# Tuning a nanobody against the thioesterase PaaI

PaaI is an acyl-coenzyme A thioesterase, an enzyme that cleaves thioester bonds, and this one comes from the Sporomusaceae. The site of interest is a stretch of β-strands and an adjoining loop.

The target sequence, which may be one domain of the protein: MINEFRLVKGHLENPFVDLLEMKIVEVGEGKATLTMPVAANKHTNLYNTAHGGSLASLADTVMGVACATTGKKVVTLDMNLNFIRPATPPETLSAFGRVIHNGNHTLVAETDIVDSMGNLILKARATFFVVGTFSAASEAIE

The starting binder, a 112-residue nanobody: EVQLVESGGGLVQAGGSLRLSCVASGILSDYGAQAWYRQPPGNERDWVATILITLTYYADSVKGRFTVSRDNAKNTLYLQMNSLEPEDTATYYCWDVYSRIWGQGTLVTVSS

In silico complex, binder last:
Amino acid sequence: MINEFRLVKGHLENPFVDLLEMKIVEVGEGKATLTMPVAANKHTNLYNTAHGGSLASLADTVMGVACATTGKKVVTLDMNLNFIRPATPPETLSAFGRVIHNGNHTLVAETDIVDSMGNLILKARATFFVVGTFSAASEAIE
Amino acid sequence: EVQLVESGGGLVQAGGSLRLSCVASGILSDYGAQAWYRQPPGNERDWVATILITLTYYADSVKGRFTVSRDNAKNTLYLQMNSLEPEDTATYYCWDVYSRIWGQGTLVTVSS
């Protein structure tokens, strides 16, 4: 079934993703690329750099979307992050997520988040627990 | 092992054009994420342009004059440089975002 885009698009249509202005660039075959702006009055900490929580949210989301492209519904079990370089507004971040282990009960995914110049901002790895699968009929209608 | 090889540099008169190429070998990023940097003589390496899959970004000094592109089938990154100025004289490097590997560079000299 080649309707992965509709499945993950529906998976991304939620208030939290909209709140942080994340957008899909590309999805498929255990991979996802999302963008998120760094806006001064939305995404930043007290030092006017991207808030660690906003970066963590982008990391979790892109890895979760990558997992969803395998047809599995997942929840995050754990996530380990390394914050490498601050991102200062105005900026647009790109997150590259990929599944590195696609098991029946757990998935493991990784992501790199980079700025518009390609500098590494964050690297993460997470384990996800399978809680179901997407039905082609129920999800593909979107 | 990943290797990046730039080509297409040379001497060009102000107002002219050049197209730089960067051919990648080995297992490069599947994300198609590369950048061009340049190092003017006696100066630090400056960012020029980035391509991240379909997204392109440019330094203000080159916006409208330079175009970055990629041919995924040839695993080749391009930089089309138009309306060249003497201030564009530099060694140009390609850089793979994911692997953090630099090319060896290609010299561009723009004469007045």

Residues are numbered sequentially along each chain, without an antibody numbering scheme. All structures and binding effects here come from a prediction model, and none was measured in a lab.

At the start, the binder's CDR1 and CDR2 loops meet around target F96, with binder D30 forming a salt bridge to target K31. CDR3 lies along target R98, D112, V114, G118 and L120, while framework residues Y37 and W47 hold target M117. Each mutant is built from and compared with the best design so far, called the template. Swaps always refer to the binder.

## 1. A33→V

A33→V is predicted to weaken binding sharply. The CDR1 alanine only grazes target F96, and with valine the model cannot place the binder reliably. Two extra methyl groups may be hard to accommodate in this template, though there is no trustworthy structure to check.

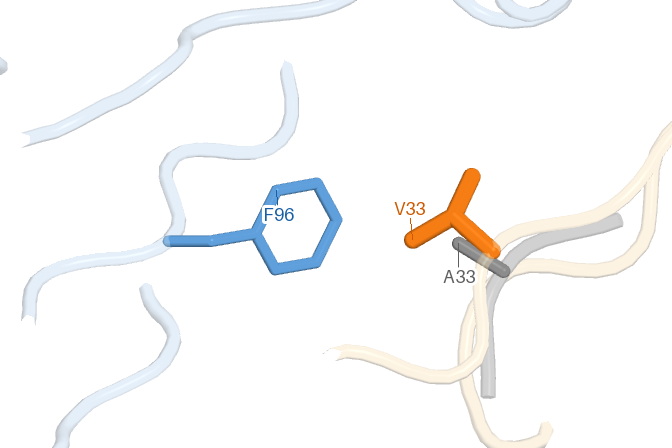
A33→V beside target F96, with the old side chain in gray, the new one in orange and the target in blue. Dashes in these pictures mark polar contacts in a single prediction; only those that persist from model to model count as bonds in the text.

## 2. Y31→S/Y57→M

Y31→S/Y57→M ranks far worse. Binder Y31 rests against target F96 and R98, and binder Y57 against target S116. The mutant has no dependable docking position. Giving up both rings plausibly removes too much contact surface, but neither swap can be blamed alone.

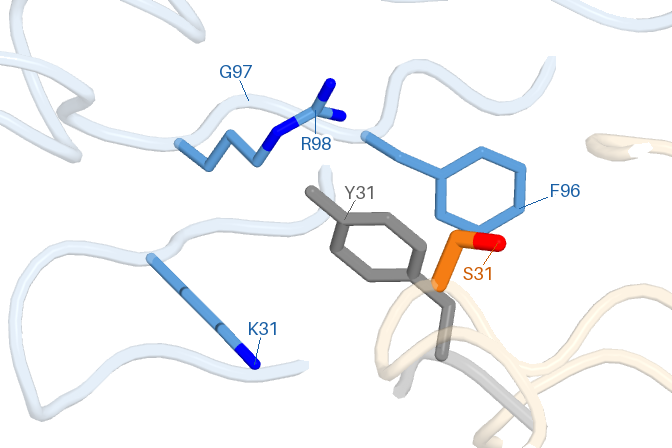
Y31→S laid onto the template's pose, near target K31, F96, G97 and R98.

## 3. Y31→I/L52→V

Y31→I/L52→V is predicted to strengthen binding. Binder I31 keeps the tyrosine's contact with target F96 and lets go of R98. In CDR2, V52 also stays on F96, exchanging the leucine's contact with target V114 for one with S94. Compact, branched hydrophobic groups may fit more neatly around the F96 ring. Both swaps enter the template.

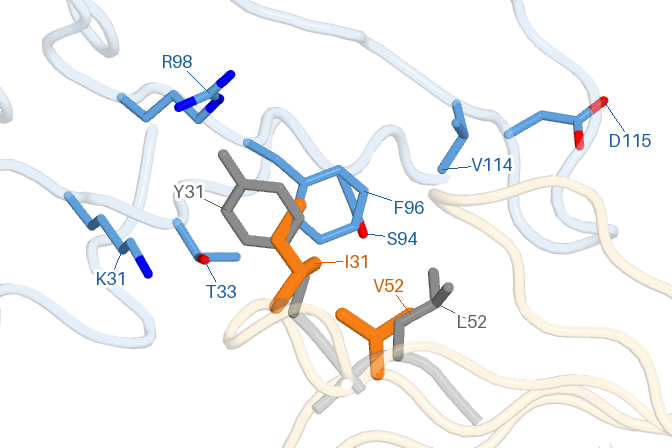
Y31→I/L52→V among target residues including S94, F96, R98 and V114.

## 4. I31→V/V52→L

With I31→V/V52→L, the binder is less likely to bind, by the model. Binder V31 still meets target F96, but the restored L52 only skims target S94, F96, V114 and D115. Binder D30 also loses its packing against target K31, and binder A33 its contact with F96. The pair seems to loosen the fit of both loops.

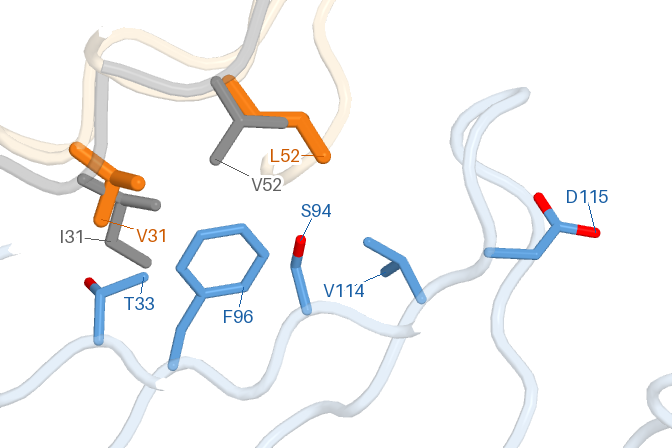
I31→V/V52→L with target T33, S94, F96, V114 and D115.

## 5. T54→H

T54→H ranks better. The CDR2 threonine has no lasting contact with the target, while histidine just reaches target V25. So light a touch hardly explains the gain, and an effect on the loop's shape is possible. H54 joins I31 and V52 in the template.

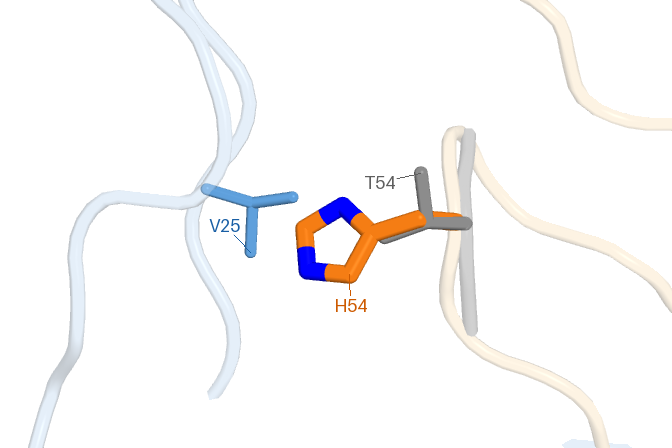
T54→H next to target V25.

## 6. A33→V

On this updated template, A33→V brings a large predicted loss of binding. Binder A33 now sits directly against target F96, and valine again leaves the model unsure where the binder belongs. The swaps adopted so far apparently do not help it fit.

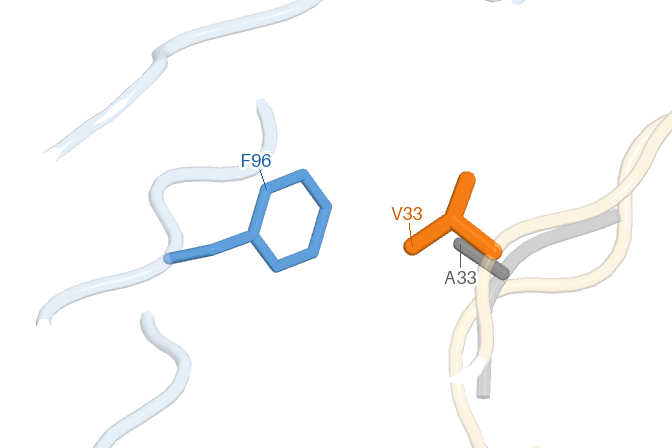
A33→V beside target F96.

## 7. T50→L/L55→N

T50→L/L55→N is much less likely to bind, by the model. In the template, binder T50 hydrogen-bonds to the backbone of target S116, and binder L55 leans on target V25. The mutant docks differently, with L50 against target L77 and F129 and N55 making no consistent contact. Leucine has no hydroxyl for the hydrogen bond and asparagine is a poor partner for valine, so either could have unseated the binder.

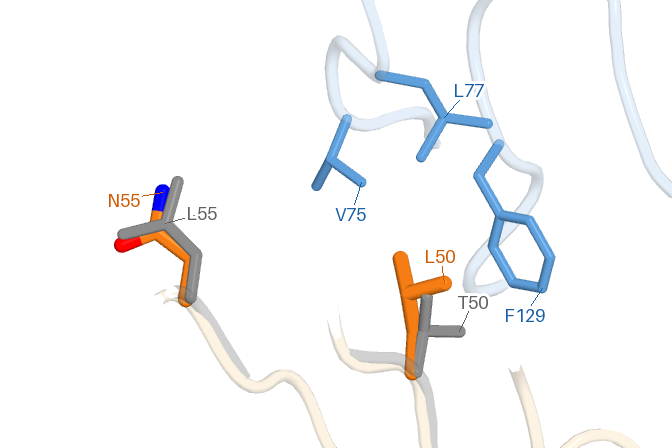
T50→L/L55→N near target V75, L77 and F129, with the old binder laid onto the new pose.

## 8. H54→I

H54→I ranks far below the template. Histidine only brushes target V25, yet isoleucine, seemingly a natural partner for valine, yields no credible complex. The contacts do not explain this. Histidine outranks both threonine and isoleucine here, perhaps because those two branch next to the backbone and constrain the loop.

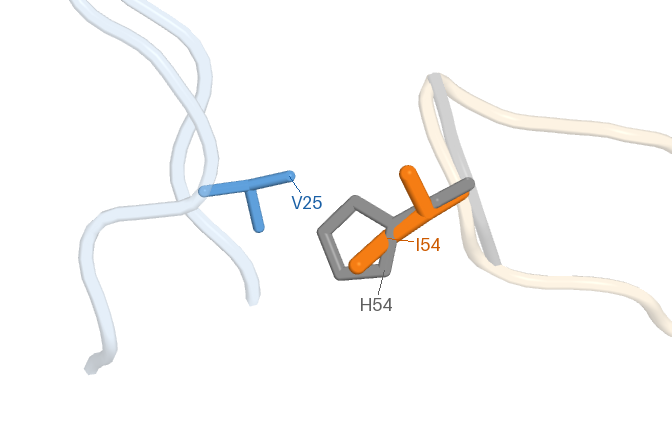
H54→I laid onto the template's pose, near target V25.

## 9. R100→K

R100→K is predicted to weaken binding. The CDR3 arginine donates a hydrogen bond to the backbone of target G118, whereas lysine finds no stable partner. Both carry a positive charge, so arginine's reach and its broad guanidinium group are probably what count.

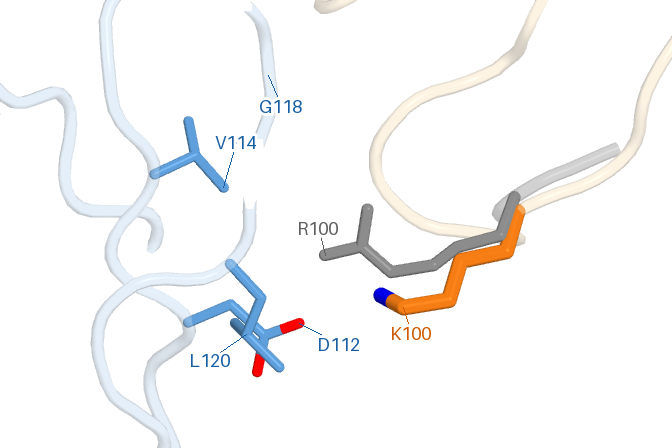
R100→K with target D112, V114, G118 and L120.

## 10. I53→F/Y98→L

I53→F/Y98→L is predicted to strengthen binding greatly. Binder F53 keeps the isoleucine's contacts with target V25 and E26 and extends to target T33. In CDR3, L98 gives up the tyrosine's hydrogen bond to target R98 and settles against target F96 and D112. Closer nonpolar packing may outweigh an exposed hydrogen bond, although the two swaps cannot be credited separately. Both are carried into the template.

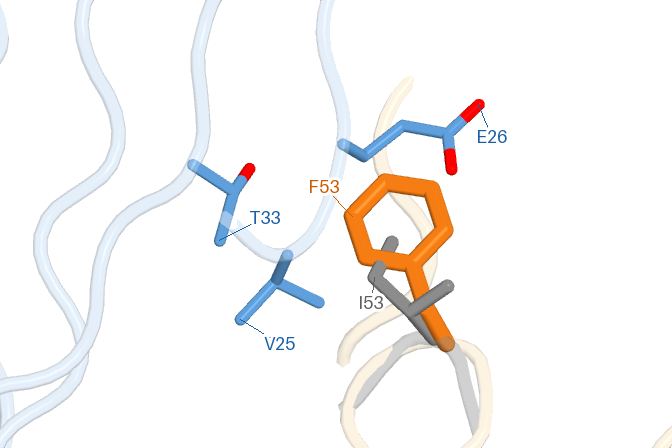
I53→F beside target V25, E26 and T33.

## 11. Q34→M

Q34→M leaves predicted binding about the same. Neither side chain at this CDR1 position engages the target in a sustained way, which fits the lack of effect. The template keeps its glutamine.

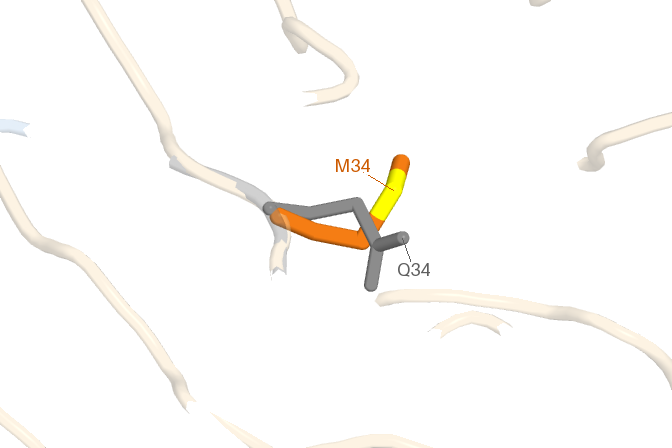
Q34→M, with no target residue close enough to be drawn.

## 12. V97→I

V97→I ranks level with the template. Either CDR3 residue lies against target V114 and G118, so there seems to be room for an extra carbon but little reward. Binder R100 gains a salt bridge with target D112 without lifting the ranking, and V97 stays.

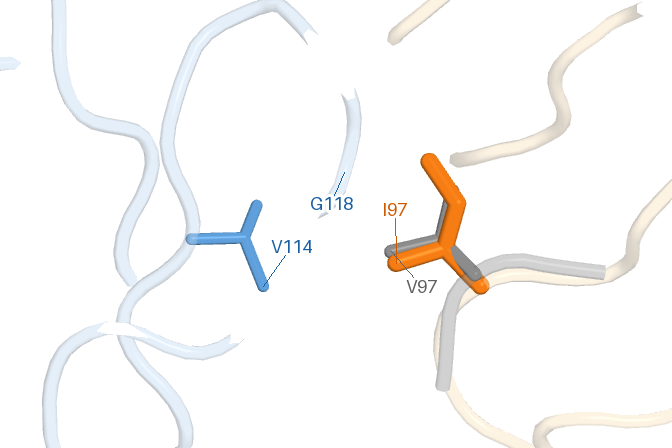
V97→I against target V114 and G118.

## 13. F53→S/Y57→W

F53→S/Y57→W is about as likely to bind as the template, by the model. Binder S53 loses target V25 and T33 but hydrogen-bonds to target E26. The larger W57 keeps target S116 and adds T92, while binder V52 picks up target S94. These gains may offset the missing phenyl ring, which is evidently dispensable in this combination. The template is unchanged.

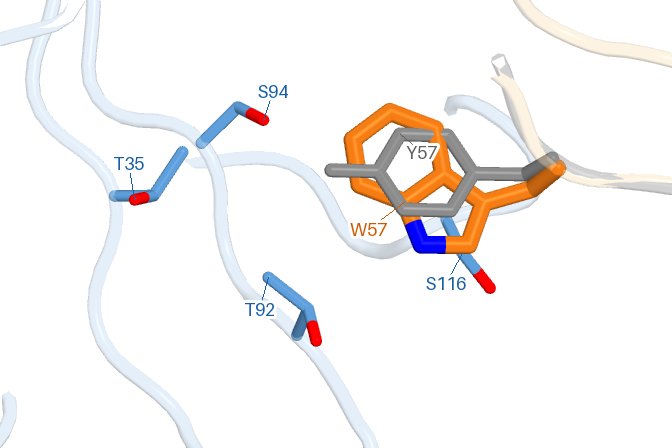
Y57→W with target T35, T92, S94 and S116.

## 14. A33→V/V97→I

A33→V/V97→I makes little difference to predicted binding. Binder V33 touches target F96 as alanine does, and I97 stays on target V114 and G118. Binder H54 gains contact with target V25, while binder L98 loses target D112.

The valine that was so costly in mutants 1 and 6 is tolerated here. The interface with F53 and L98 may be more forgiving, or I97 may compensate. With nothing gained, neither swap is kept.

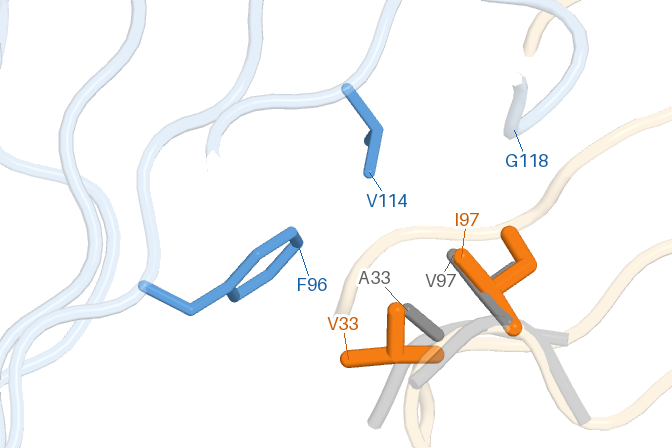
A33→V/V97→I with target F96, V114 and G118.

## 15. W95→E

W95→E causes a steep drop in predicted binding. The CDR3 tryptophan lies against target G118, where the absence of a side chain lets a flat ring approach the backbone. Glutamate holds no contact, and binder V97 also slips off target V114. A flexible, charged group probably cannot replace the ring as a packing surface or as a support for CDR3.

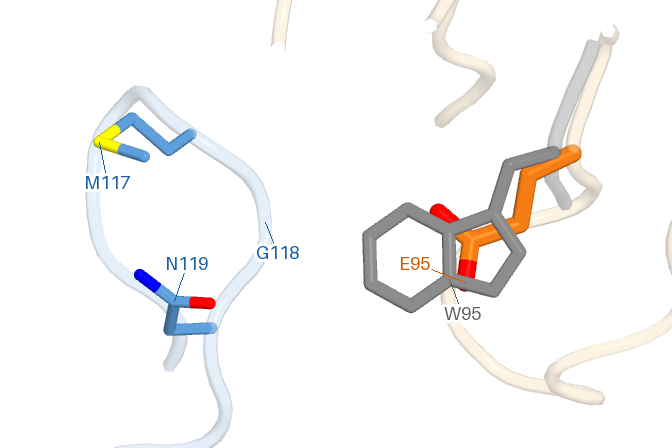
W95→E near target M117, G118 and N119.

## 16. F53→W/L98→V

F53→W/L98→V ranks worse. Binder W53 keeps target V25, E26 and T33 and adds a hydrogen bond to T33, and binder V52 gains target S94. The shorter V98 still touches target F96 but no longer reaches D112. That lost reach or the bulk of tryptophan could be responsible. Either way, added contacts do not guarantee a better design.

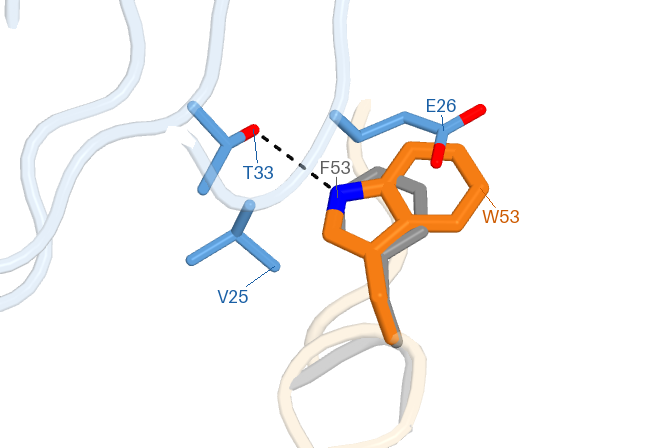
F53→W beside target V25, E26 and T33.

## The best design

Mutant 10 is the overall best, carrying Y31→I/L52→V/I53→F/T54→H/Y98→L. It ranks far above the starting nanobody, and the model is confident in its interface.

Its sequence: EVQLVESGGGLVQAGGSLRLSCVASGILSDIGAQAWYRQPPGNERDWVATIVFHLTYYADSVKGRFTVSRDNAKNTLYLQMNSLEPEDTATYYCWDVLSRIWGQGTLVTVSS

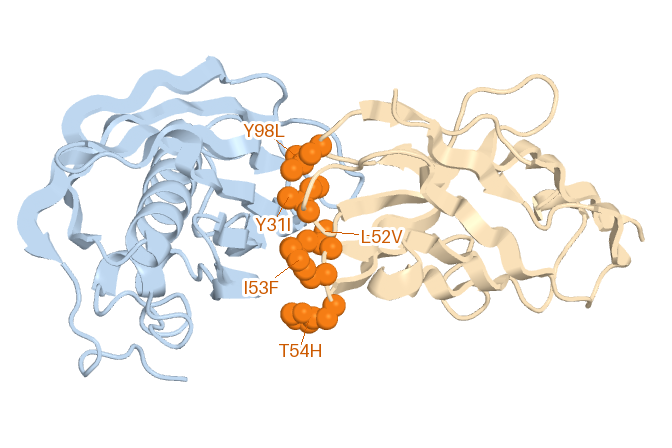
The whole final complex, with the target in pale blue, the binder in pale orange and the side chains that differ from the start as orange spheres.

## What this target wants

The predictions favor modest hydrophobic side chains around target F96, supplied by binder A33, V52 and L98. Isoleucine at binder 31 belongs to the favored combination, though it is not a main contact in the final model. Alanine is the safer choice at binder 33, where tolerance of valine depends on the other residues present.

Along target V25, E26 and T33, the model favors nonpolar cover from binder F53 and L55, with histidine between them at 54. Serine at 53 also serves when paired with W57.

At the target loop from S116 to L120, the favored designs hydrogen-bond to the backbone through binder Y37, T50 and R100. They lay the rings of W47, Y57 and W95 against that loop, with valine or isoleucine at binder 97 covering target V114 and G118. Binder D30 supplies a negative charge for target K31.

The predictions argue against glutamate at binder 95, isoleucine at 54 and lysine at 100. They also disfavor four combinations in the binder, whose halves were not tested alone: S31 with M57, V31 with L52, L50 with N55, and W53 with V98.